Designing a minibinder against Clostridioides Cas6

The target was the CRISPR-associated protein Cas6 from Clostridioides.

Target sequence: MRYLEIELFLKLEKEVLYVDLPEYLSKGINYQFLSSEESKQYHHKNRIKLYNYSFLTPIEEDKVYKKDKAYTLKIRFMDLNIANIFFNSLGTIMSPYFTILGKRYDFKENNKEIRYLTTITPAIIKIRNNITLDMNSMDLNLVKERILRNTCKKYNMLNYDNIKPHDFIDNIELLNNSSIGFNYKDALVIGNKYKIKIKPDKLSQEMAFVILGAGLLEKNSLAFGFCV

Starting binder sequence: MISKEELKKLADEIFKKLEKIFSGYSVRVIFRPINSKPVELNEDRRIIEFFFNKDYALELQVPGPKEISEEKEEKFEKLVKELEEELKKLQ

Predicted starting complex, target first:
């Protein structure tokens, strides 16, 4: 099992607040999926998407990304056919959201033990319509159950399998002390950061690798749940 | 915006630097039209593209990271950073 990591060197077409970044990035990334009918159909499916990306780096001291300044984005694909189409669209299809200055890729293989996963971007649990798990409703048993269920769905989708949720987690540590909120389509999306200790058995290692490639929990196509 | 001729000169300079860094490995620097044949992604090498020009991409093909010493990888990443800085100046 492997994923493709694409690294973009890009320039923003306008000033973007840190809290607005998920919406702005998603518009730019989605624009690149319009480059072919195959990638367009992949994007329009309302099922779990097997790709995830980071926020832009570096993060500015004032939490405002600057127009005409260059930034780096990492995006990971577990669907390698879609990754190939996406990579070839970059720089060819001109986006109104960002200009691609450079691109490169690396294949990442599942050949190294994963002891821990740490969220770089917040991970999202949707409880009800427009309501996400926050610090007031925090329940780490719920978080574990949602991770096991969500990761199992991604694994089954990737491997054309129908296994039941596997308990691959030794421990979950919450890393944020206060809620982390982002603006998206007139709603507030709240997430949390986690550090997860992974069990050493083969299936647990495969589950952890799916999280690396496809993201932790929900809304991975909005840059949430990006792990290292 | 860099001219086609300036881009060719830059490509030659980069090739010489890559040959020195990756001595004993195959490296390529390609000057290709942006709407040319799609590249096929594979695991045996890395492809890095820079868009100094609206009509042509500058494409580096270098060995995969598994085959490369830490020292050579650091020199390569420094070269990539230098090219990114050159791109910033042209914006």
């Amino acid at each position: 099992m492997r994923y493709l990591e694409i690294e973009l060197f890009l320039k923003l077409e306008k000033e973007v607040l840190y809290v607005d970044l998920p919406e702005y990035l998603s518009k730019g990334i989605n624009y690149q999926f319009l480059s072919s009918e195959e990638s367009k159909q992949y994007h329009h499916k309302n099922r779990i998407k097997l790709y995830n990306y980071s926020f832009l780096t570096p993060i500015e001291e004032d939490k405002v990304y600057k127009k005409d300044k260059a930034y780096t984005l990492k995006i990971r694909f577990m669907d390698l056919n879609i990754a190939n189409i996406f990579f070839n669209s970059l720089g060819t299809i001109m986006s109104p959201y960002f200009t691609i200055l450079g691109k490169r890729y690396d294949f990442k293989e599942n050949n190294k033990e994963i002891r821990y996963l740490t969220t770089i971007t917040p991970a999202i649990i949707k409880i009800r319509n427009n309501i996400t798990l926050d610090m007031n409703s925090m329940d780490l048993n719920l978080v574990k159950e949602r991770i096991l269920r969500n990761t199992c769905k991604k694994y089954n989708m990737l491997n054309y399998d129908n296994i039941k949720p596997h308990d691959f987690i030794d421990n979950i540590e919450l890393l944020n002390n206060s809620s982390i909120g982002f603006n998206y389509k007139d709603a507030l999306v709240i997430g949390n950061k986690y550090k997860i200790k992974i069990k050493p058995d083969k299936l647990s290692q495969e589950m952890a690798f799916v999280i690396l490639g496809a993201g932790l929990l929900e809304k991975n196509s909005l840059a949430f749940g990006f792990c290292v | 915006m860099i001219s086609k001729e300036e881009l060719k000169k830059l490509a030659d300079e980069i090739f010489k630097k890559l040959e020195k860094i990756f001595s004993g490995y195959s490296v390529r620097v390609i000057f290709r039209p942006i709407n040319s044949k799609p590249v096929e992604l594979n695991e045996d090498r890395r492809i890095i593209e820079f868009f100094f020009n609206k009509d042509y991409a500058l494409e580096l093909q270098v060995p995969g990271p598994k085959e490369i010493s830490e020292e050579k990888e650091e020199k390569f990443e420094k070269l990539v950073k230098e090219l990114e800085e050159e791109l910033k100046k042209l914006q």

All structures and effects on binding described here were computed, not measured.

1. Predicted affinity for the E49D/F51L/K66E variant fell far below that of the starting design, which served as the baseline. Binder E49 and F51 had made backbone hydrogen bonds with target K103 and L101, respectively. E49 had also formed a salt bridge with K103, while the F51 ring lay against target G91 and I100 through K103. The variant could not be placed reliably on the target. Shortening two side chains on the pairing strand may have undermined it, although K66E could also have contributed.

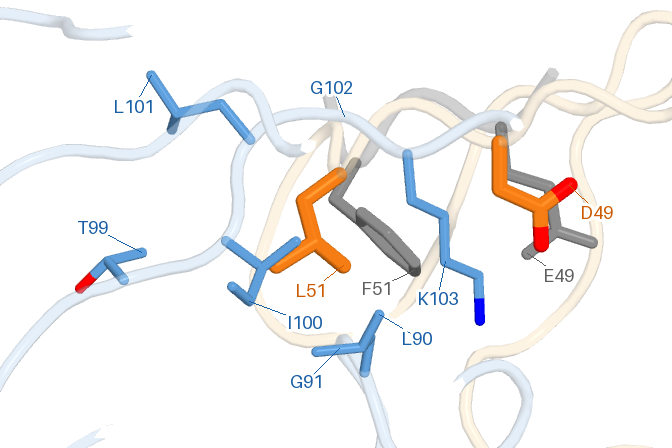
Binder F51L and E49D laid onto the earlier pose near target G91, L101 and K103, with old side chains gray, new ones orange and target residues blue. These views use one predicted model apiece and draw its polar contacts as dashes; the text goes by what most predictions agree on, which may be fewer bonds.

2. Of the baseline and the L41Y/E77Y variant, the better predicted binder was the baseline, by a wide margin. Binder loop residue L41 had nestled among target L4, N84, F87, Y105 and F107, a largely hydrophobic patch, and binder E77 had reached from the second helix to form a salt bridge with target R104. No dependable pose emerged. Bringing a hydroxyl into the patch and removing the charge pair were both plausible costs.

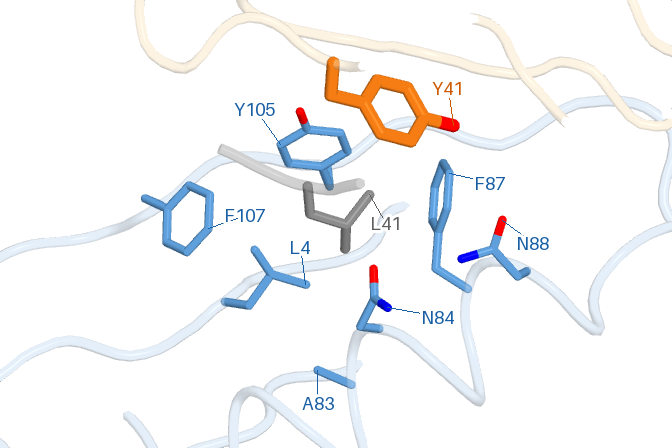
Binder L41Y laid onto the earlier pose among target L4, F87, Y105 and F107.

3. In the prediction, L41F/E84Y/L87A seemed to bind about as strongly as the baseline, and it was not kept. Binder F41 retained the leucine's packing partners and added target A83. On the binder's second helix, Y84 lay against target F9 and G102, while A87 gave up most of the leucine's contact with target F9 and L101. Gains and losses may have cancelled, or each may have been small.

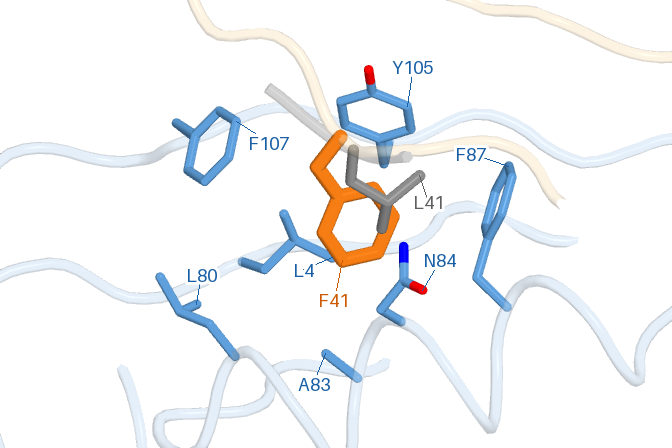
Binder L41F with target L4, A83, F87, Y105 and F107.

4. For binding to the target, E40Y/L41K/E43S was predicted to be highly detrimental. The variant had no trustworthy pose. In the baseline, binder E40 had only grazed the target, whereas E43 had formed a salt bridge with target R2. The likeliest difficulty was the lysine at binder position 41, since burying a charge among hydrophobic side chains means stripping away its water with little in return.

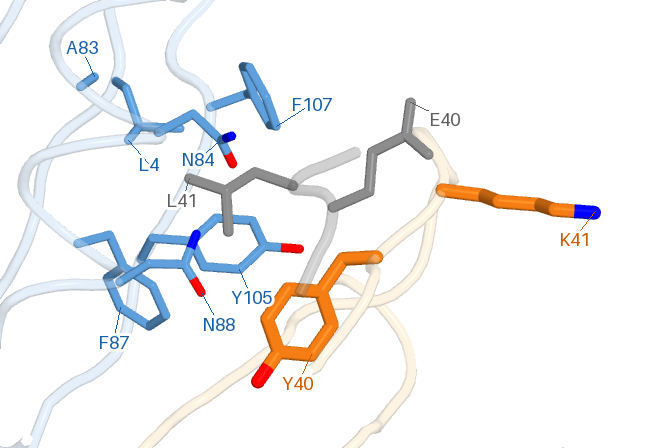
Binder L41K and E40Y laid onto the earlier pose near target N84, F87 and Y105.

5. With L41I/Q91R in place, the target was predicted to be engaged less well than by the baseline. Binder I41 touched the same residues as the leucine had. At the binder's C terminus, R91 stayed against target L101 but lost the glutamine's hydrogen bond and packing with target K11. An arginine near that lysine, or a poorer fit of the beta-branched isoleucine, could have explained the decline.

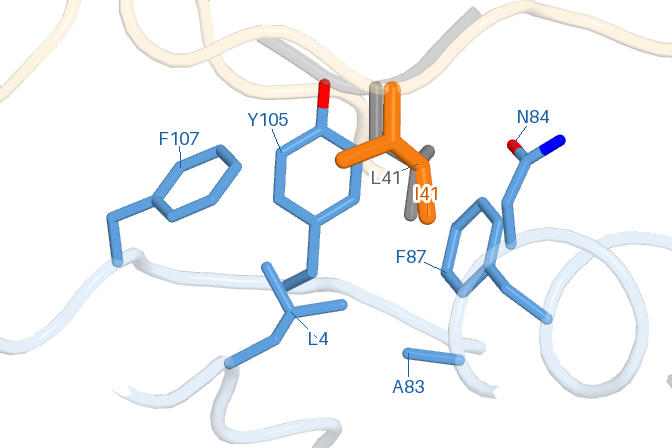
Binder L41I with target L4, N84, F87, Y105 and F107.

6. Predicted affinity for the E84Y/E86L variant went up, and it became the baseline. Binder E84 had rested on target F9 with its negative charge close to target E7. Tyrosine kept the F9 contact, offering an aromatic partner without the repulsion. Binder position 86 had no lasting target contact before or after, so Y84 was the more evident explanation, though an effect of L86 on the helix remained possible.

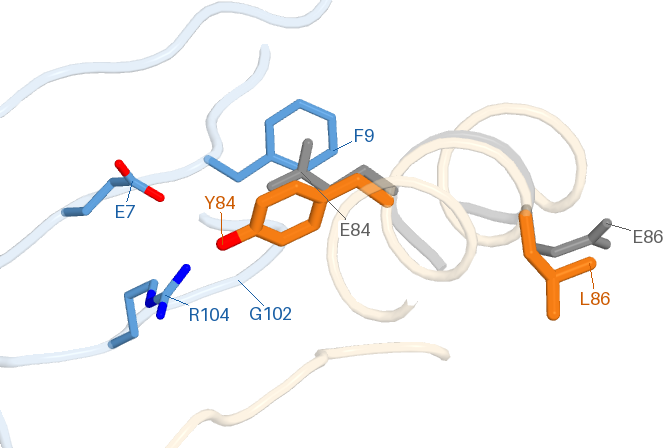
Binder E84Y and E86L with target E7, F9, G102 and R104.

7. Between the baseline and L41N/E43Y/I47E, the prediction strongly favored the baseline. Binder N41 hydrogen-bonded to target N84 but no longer packed against target L4, F87 or F107, and binder Y43 lacked the salt bridge to target R2. Binder E47 gained a backbone hydrogen bond with target Y105. The new polar bonds apparently could not repay the lost contacts.

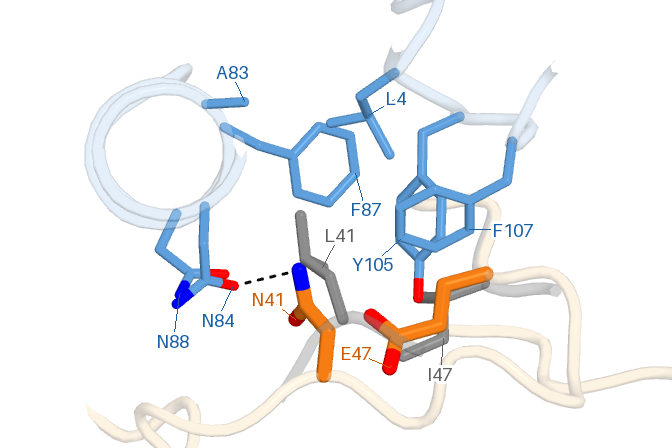
Binder L41N and I47E with target N84, F87, Y105 and F107.

8. As modelled, L41Y/F76V seemed to bind far less strongly than the baseline. Of the leucine's partners, binder Y41 kept only target F107, and nearby binder N42 and R45 lost their backbone hydrogen bonds to target Y105. Binder F76 had merely brushed target R104. This suggested that tyrosine unseated the loop, although shrinking F76 might also have disturbed the binder's own packing.

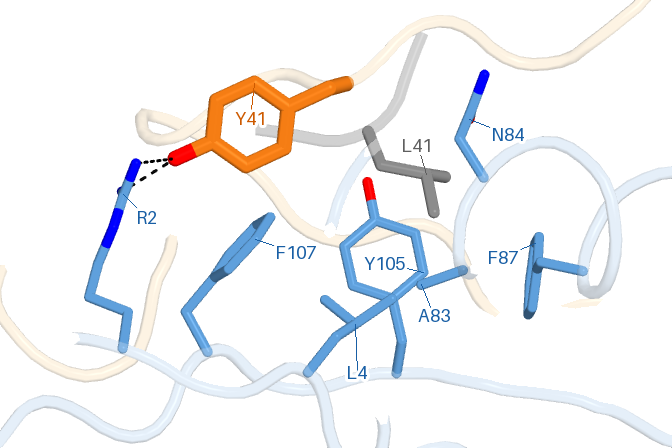
Binder L41Y with target R2, L4, F87, Y105 and F107.

9. The computed effect of I34M/E43M/R46V on binding was detrimental. Binder M34 touched target G91 in place of T92, and binder M43 lay against target R2 and F107 without the former salt bridge. R46V removed a positive charge near target R104, but binder V39 lost contact with target F87. Any relief from repulsion was apparently outweighed, and no single mutation could be blamed.

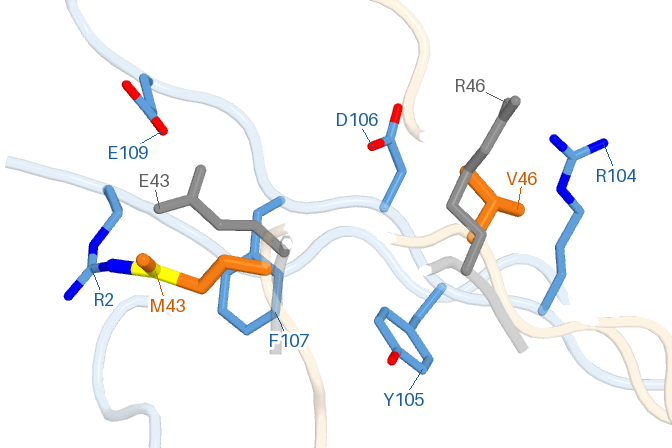
Binder E43M and R46V with target R2, R104, D106 and F107.

10. With V39N/N42R in place, the target was engaged about as well as before in the prediction, and the baseline stood. Binder N39 lost the valine's packing against target F87 but kept its backbone hydrogen bond to target N88. Binder R42 likewise preserved the bond to target Y105. Bonds made through the backbone can survive a change of side chain, which probably explained the tolerance.

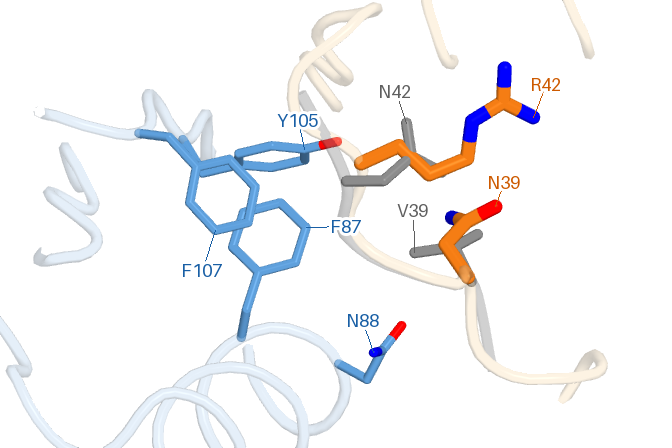
Binder V39N and N42R with target F87, N88, Y105 and F107.

11. Predicted affinity for the E40Q/R45K/E77K variant dropped steeply. Binder Q40 remained peripheral, and K45 kept the backbone hydrogen bond to target Y105. The charge reversal at binder position 77, however, abolished the salt bridge with target R104, and binder L87, K88 and Q91 lost contacts with target L101 or A70. That salt bridge may therefore have helped hold the second helix against the target.

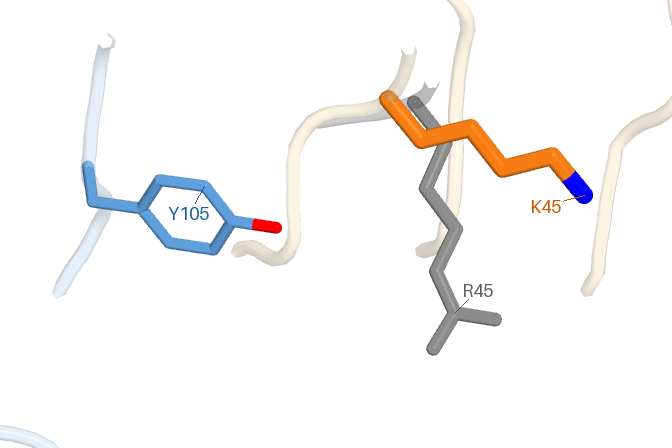
Binder R45K beside target Y105.

12. Of the baseline and the E43L/I48G/P65L variant, the baseline was expected to be much the better binder. Binder L43 kept target F107 but lost the salt bridge to target R2, and L65 made no lasting contact. Binder I48 had packed against target R104, which glycine scarcely reached. Glycine also favors strands poorly, so it may have loosened the binder's pairing edge.

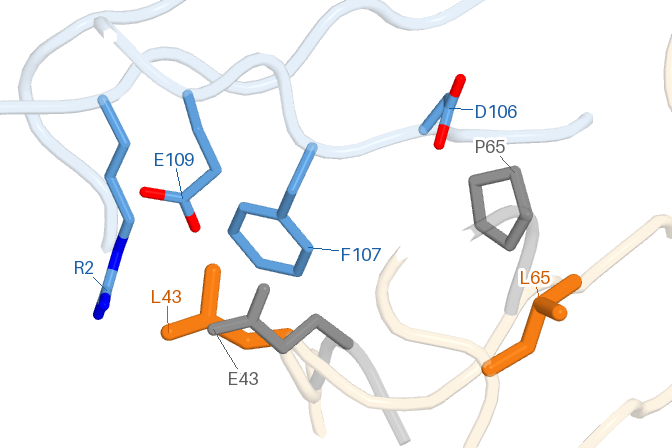
Binder E43L and P65L with target R2, D106, F107 and E109.

13. The R45L/E49Q variant seemed, by computation, to bind about as strongly as the baseline and was not carried forward. Binder L45 lost the backbone hydrogen bond to target Y105. Binder Q49 kept its backbone pairing and packing with target K103, exchanging the salt bridge for a hydrogen bond. A negative charge at position 49 thus appeared dispensable.

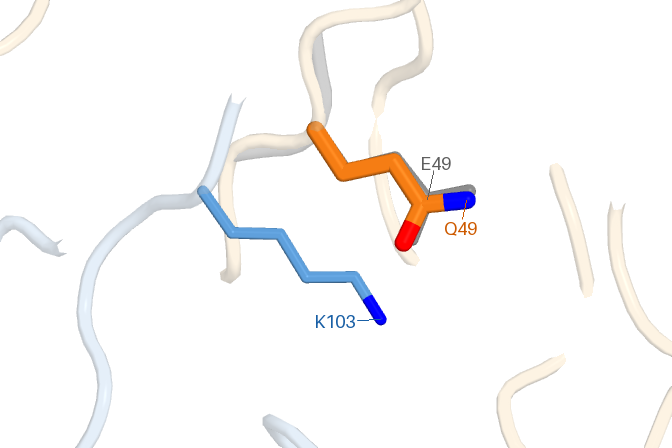
Binder E49Q beside target K103.

14. For binding, L41E/L87A was predicted to be severely detrimental. Binder E41 abandoned most of the hydrophobic patch and formed a salt bridge with target R2, close to the like charge of target E109. The pose shifted, and binder A87 lost the leucine's packing against target F9 and L101. Since L87A had been tolerated in variant 3, the charge at position 41 was the likelier cause.

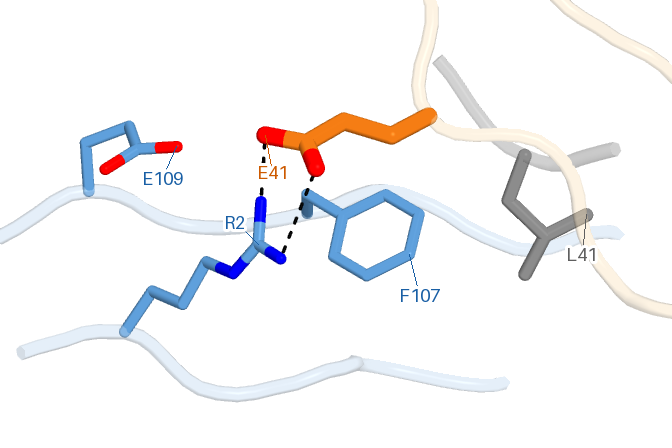
Binder L41E near target R2, F107 and E109, with the old binder laid onto the new pose.

15. With E43Q/E49I/F50L in place, modelled engagement of the target improved, and this variant became the baseline. Binder Q43 hydrogen-bonded to both target R2 and E109. A neutral amide could plausibly suit these opposite charges, where glutamate had attracted one and repelled the other. Binder I49, a good strand former, kept the backbone pairing and packing with target K103, while binder L50 remained marginal to the interface. Binder Y84 also gained a hydrogen bond to target E7. The mutations' separate contributions were unresolved.

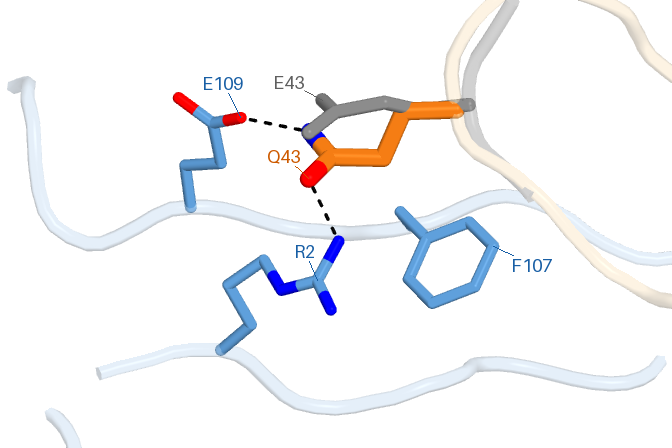
Binder E43Q with target R2, F107 and E109.

16. Predicted affinity for the L41F/I49L variant went down. Binder F41 again added target A83 to its partners, and binder L49 kept the same contacts with target K103. A backbone hydrogen bond appeared between binder V39 and target N84, while that between binder R45 and target Y105 disappeared. These contacts did not clearly explain the decline.

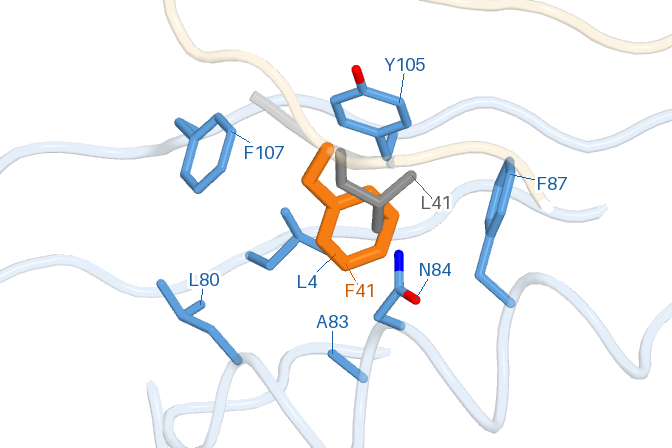
Binder L41F with target L4, L80, A83, F87 and F107.

17. Of the baseline and the Q43P/P65S variant, the better predicted binder was the variant, which became the baseline. Binder P43 gave up the glutamine's hydrogen bonds and rested against target R2 and F107, while binder S65 gained backbone and side-chain hydrogen bonds to target D106. Binder I47 also paired with the backbone of target Y105, and binder L41 reached target A83. Proline may have stiffened the loop in a useful shape, but the serine's new bonds were an equally plausible source of the gain.

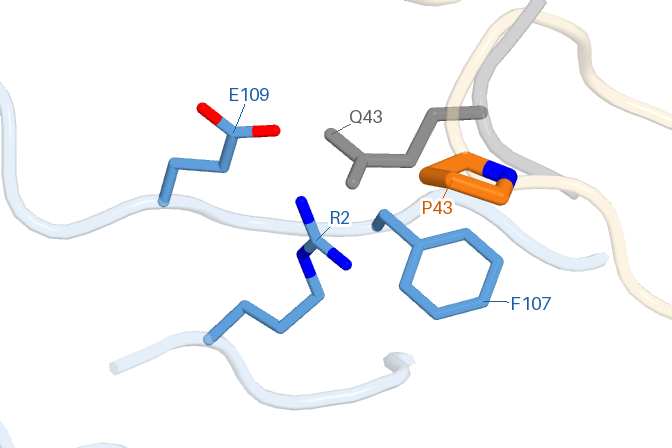
Binder Q43P with target R2, F107 and E109.

18. In the model, I48L/F76V/E77A seemed to bind less strongly than the baseline. Binder L48 still lay against target R104, and binder V76 and A77 now touched target F9. However, the salt bridge from binder E77 to target R104 was gone, as were one from binder K66 to target E109 and a hydrogen bond from binder S65 to target D106. A new salt bridge between binder R46 and target D106 apparently did not compensate.

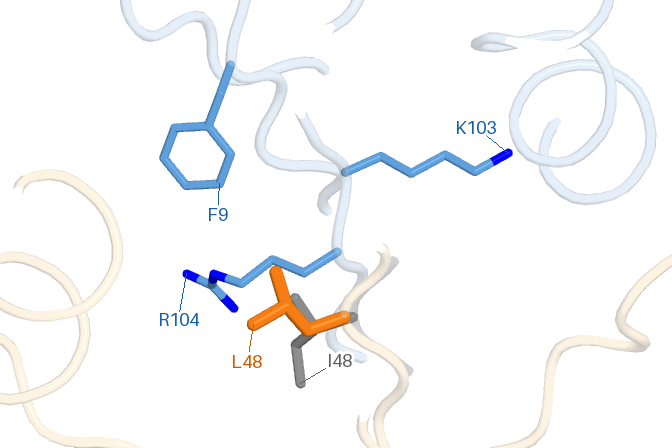
Binder I48L with target F9, K103 and R104.

The best design overall was variant 17, which carried E43P/E49I/F50L/P65S/E84Y/E86L relative to the start. It was predicted to bind far better than the starting design, and its interface was modelled with confidence.

Final binder sequence: MISKEELKKLADEIFKKLEKIFSGYSVRVIFRPINSKPVELNPDRRIIILFFNKDYALELQVPGSKEISEEKEEKFEKLVKELYELLKKLQ

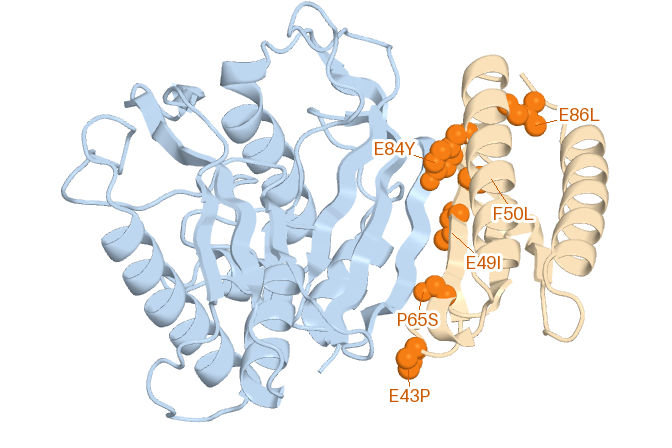
The whole final complex, with the target pale blue, the binder pale orange and side chains that differ from the start as orange spheres.

Taken together, the predictions favored a binder strand paired with the target's backbone, through binder I47, I49 and F51 opposite target Y105, K103 and L101. Beta-branched hydrophobic residues at binder positions 47 to 49 and an aromatic ring at 51 suited this edge. In the preceding loop, the predictions favored leucine at binder position 41, against target L4, F87, Y105 and F107. Every variant with a charged residue, asparagine or tyrosine there fared far worse, and neither phenylalanine nor isoleucine appeared in an improvement, though all came with other mutations.

Around this core, the predictions favored glutamate at binder position 77 facing target R104, and an uncharged aromatic residue at 84 beside target F9 and E7. They also favored proline at binder position 43 together with serine at 65, the latter bonding to target D106. Binder positions 39, 42 and 45 appeared more tolerant. The changes to avoid, by these predictions, were polarity at binder position 41, loss of the acid at 77, and probably glycine or shortened side chains along the pairing strand.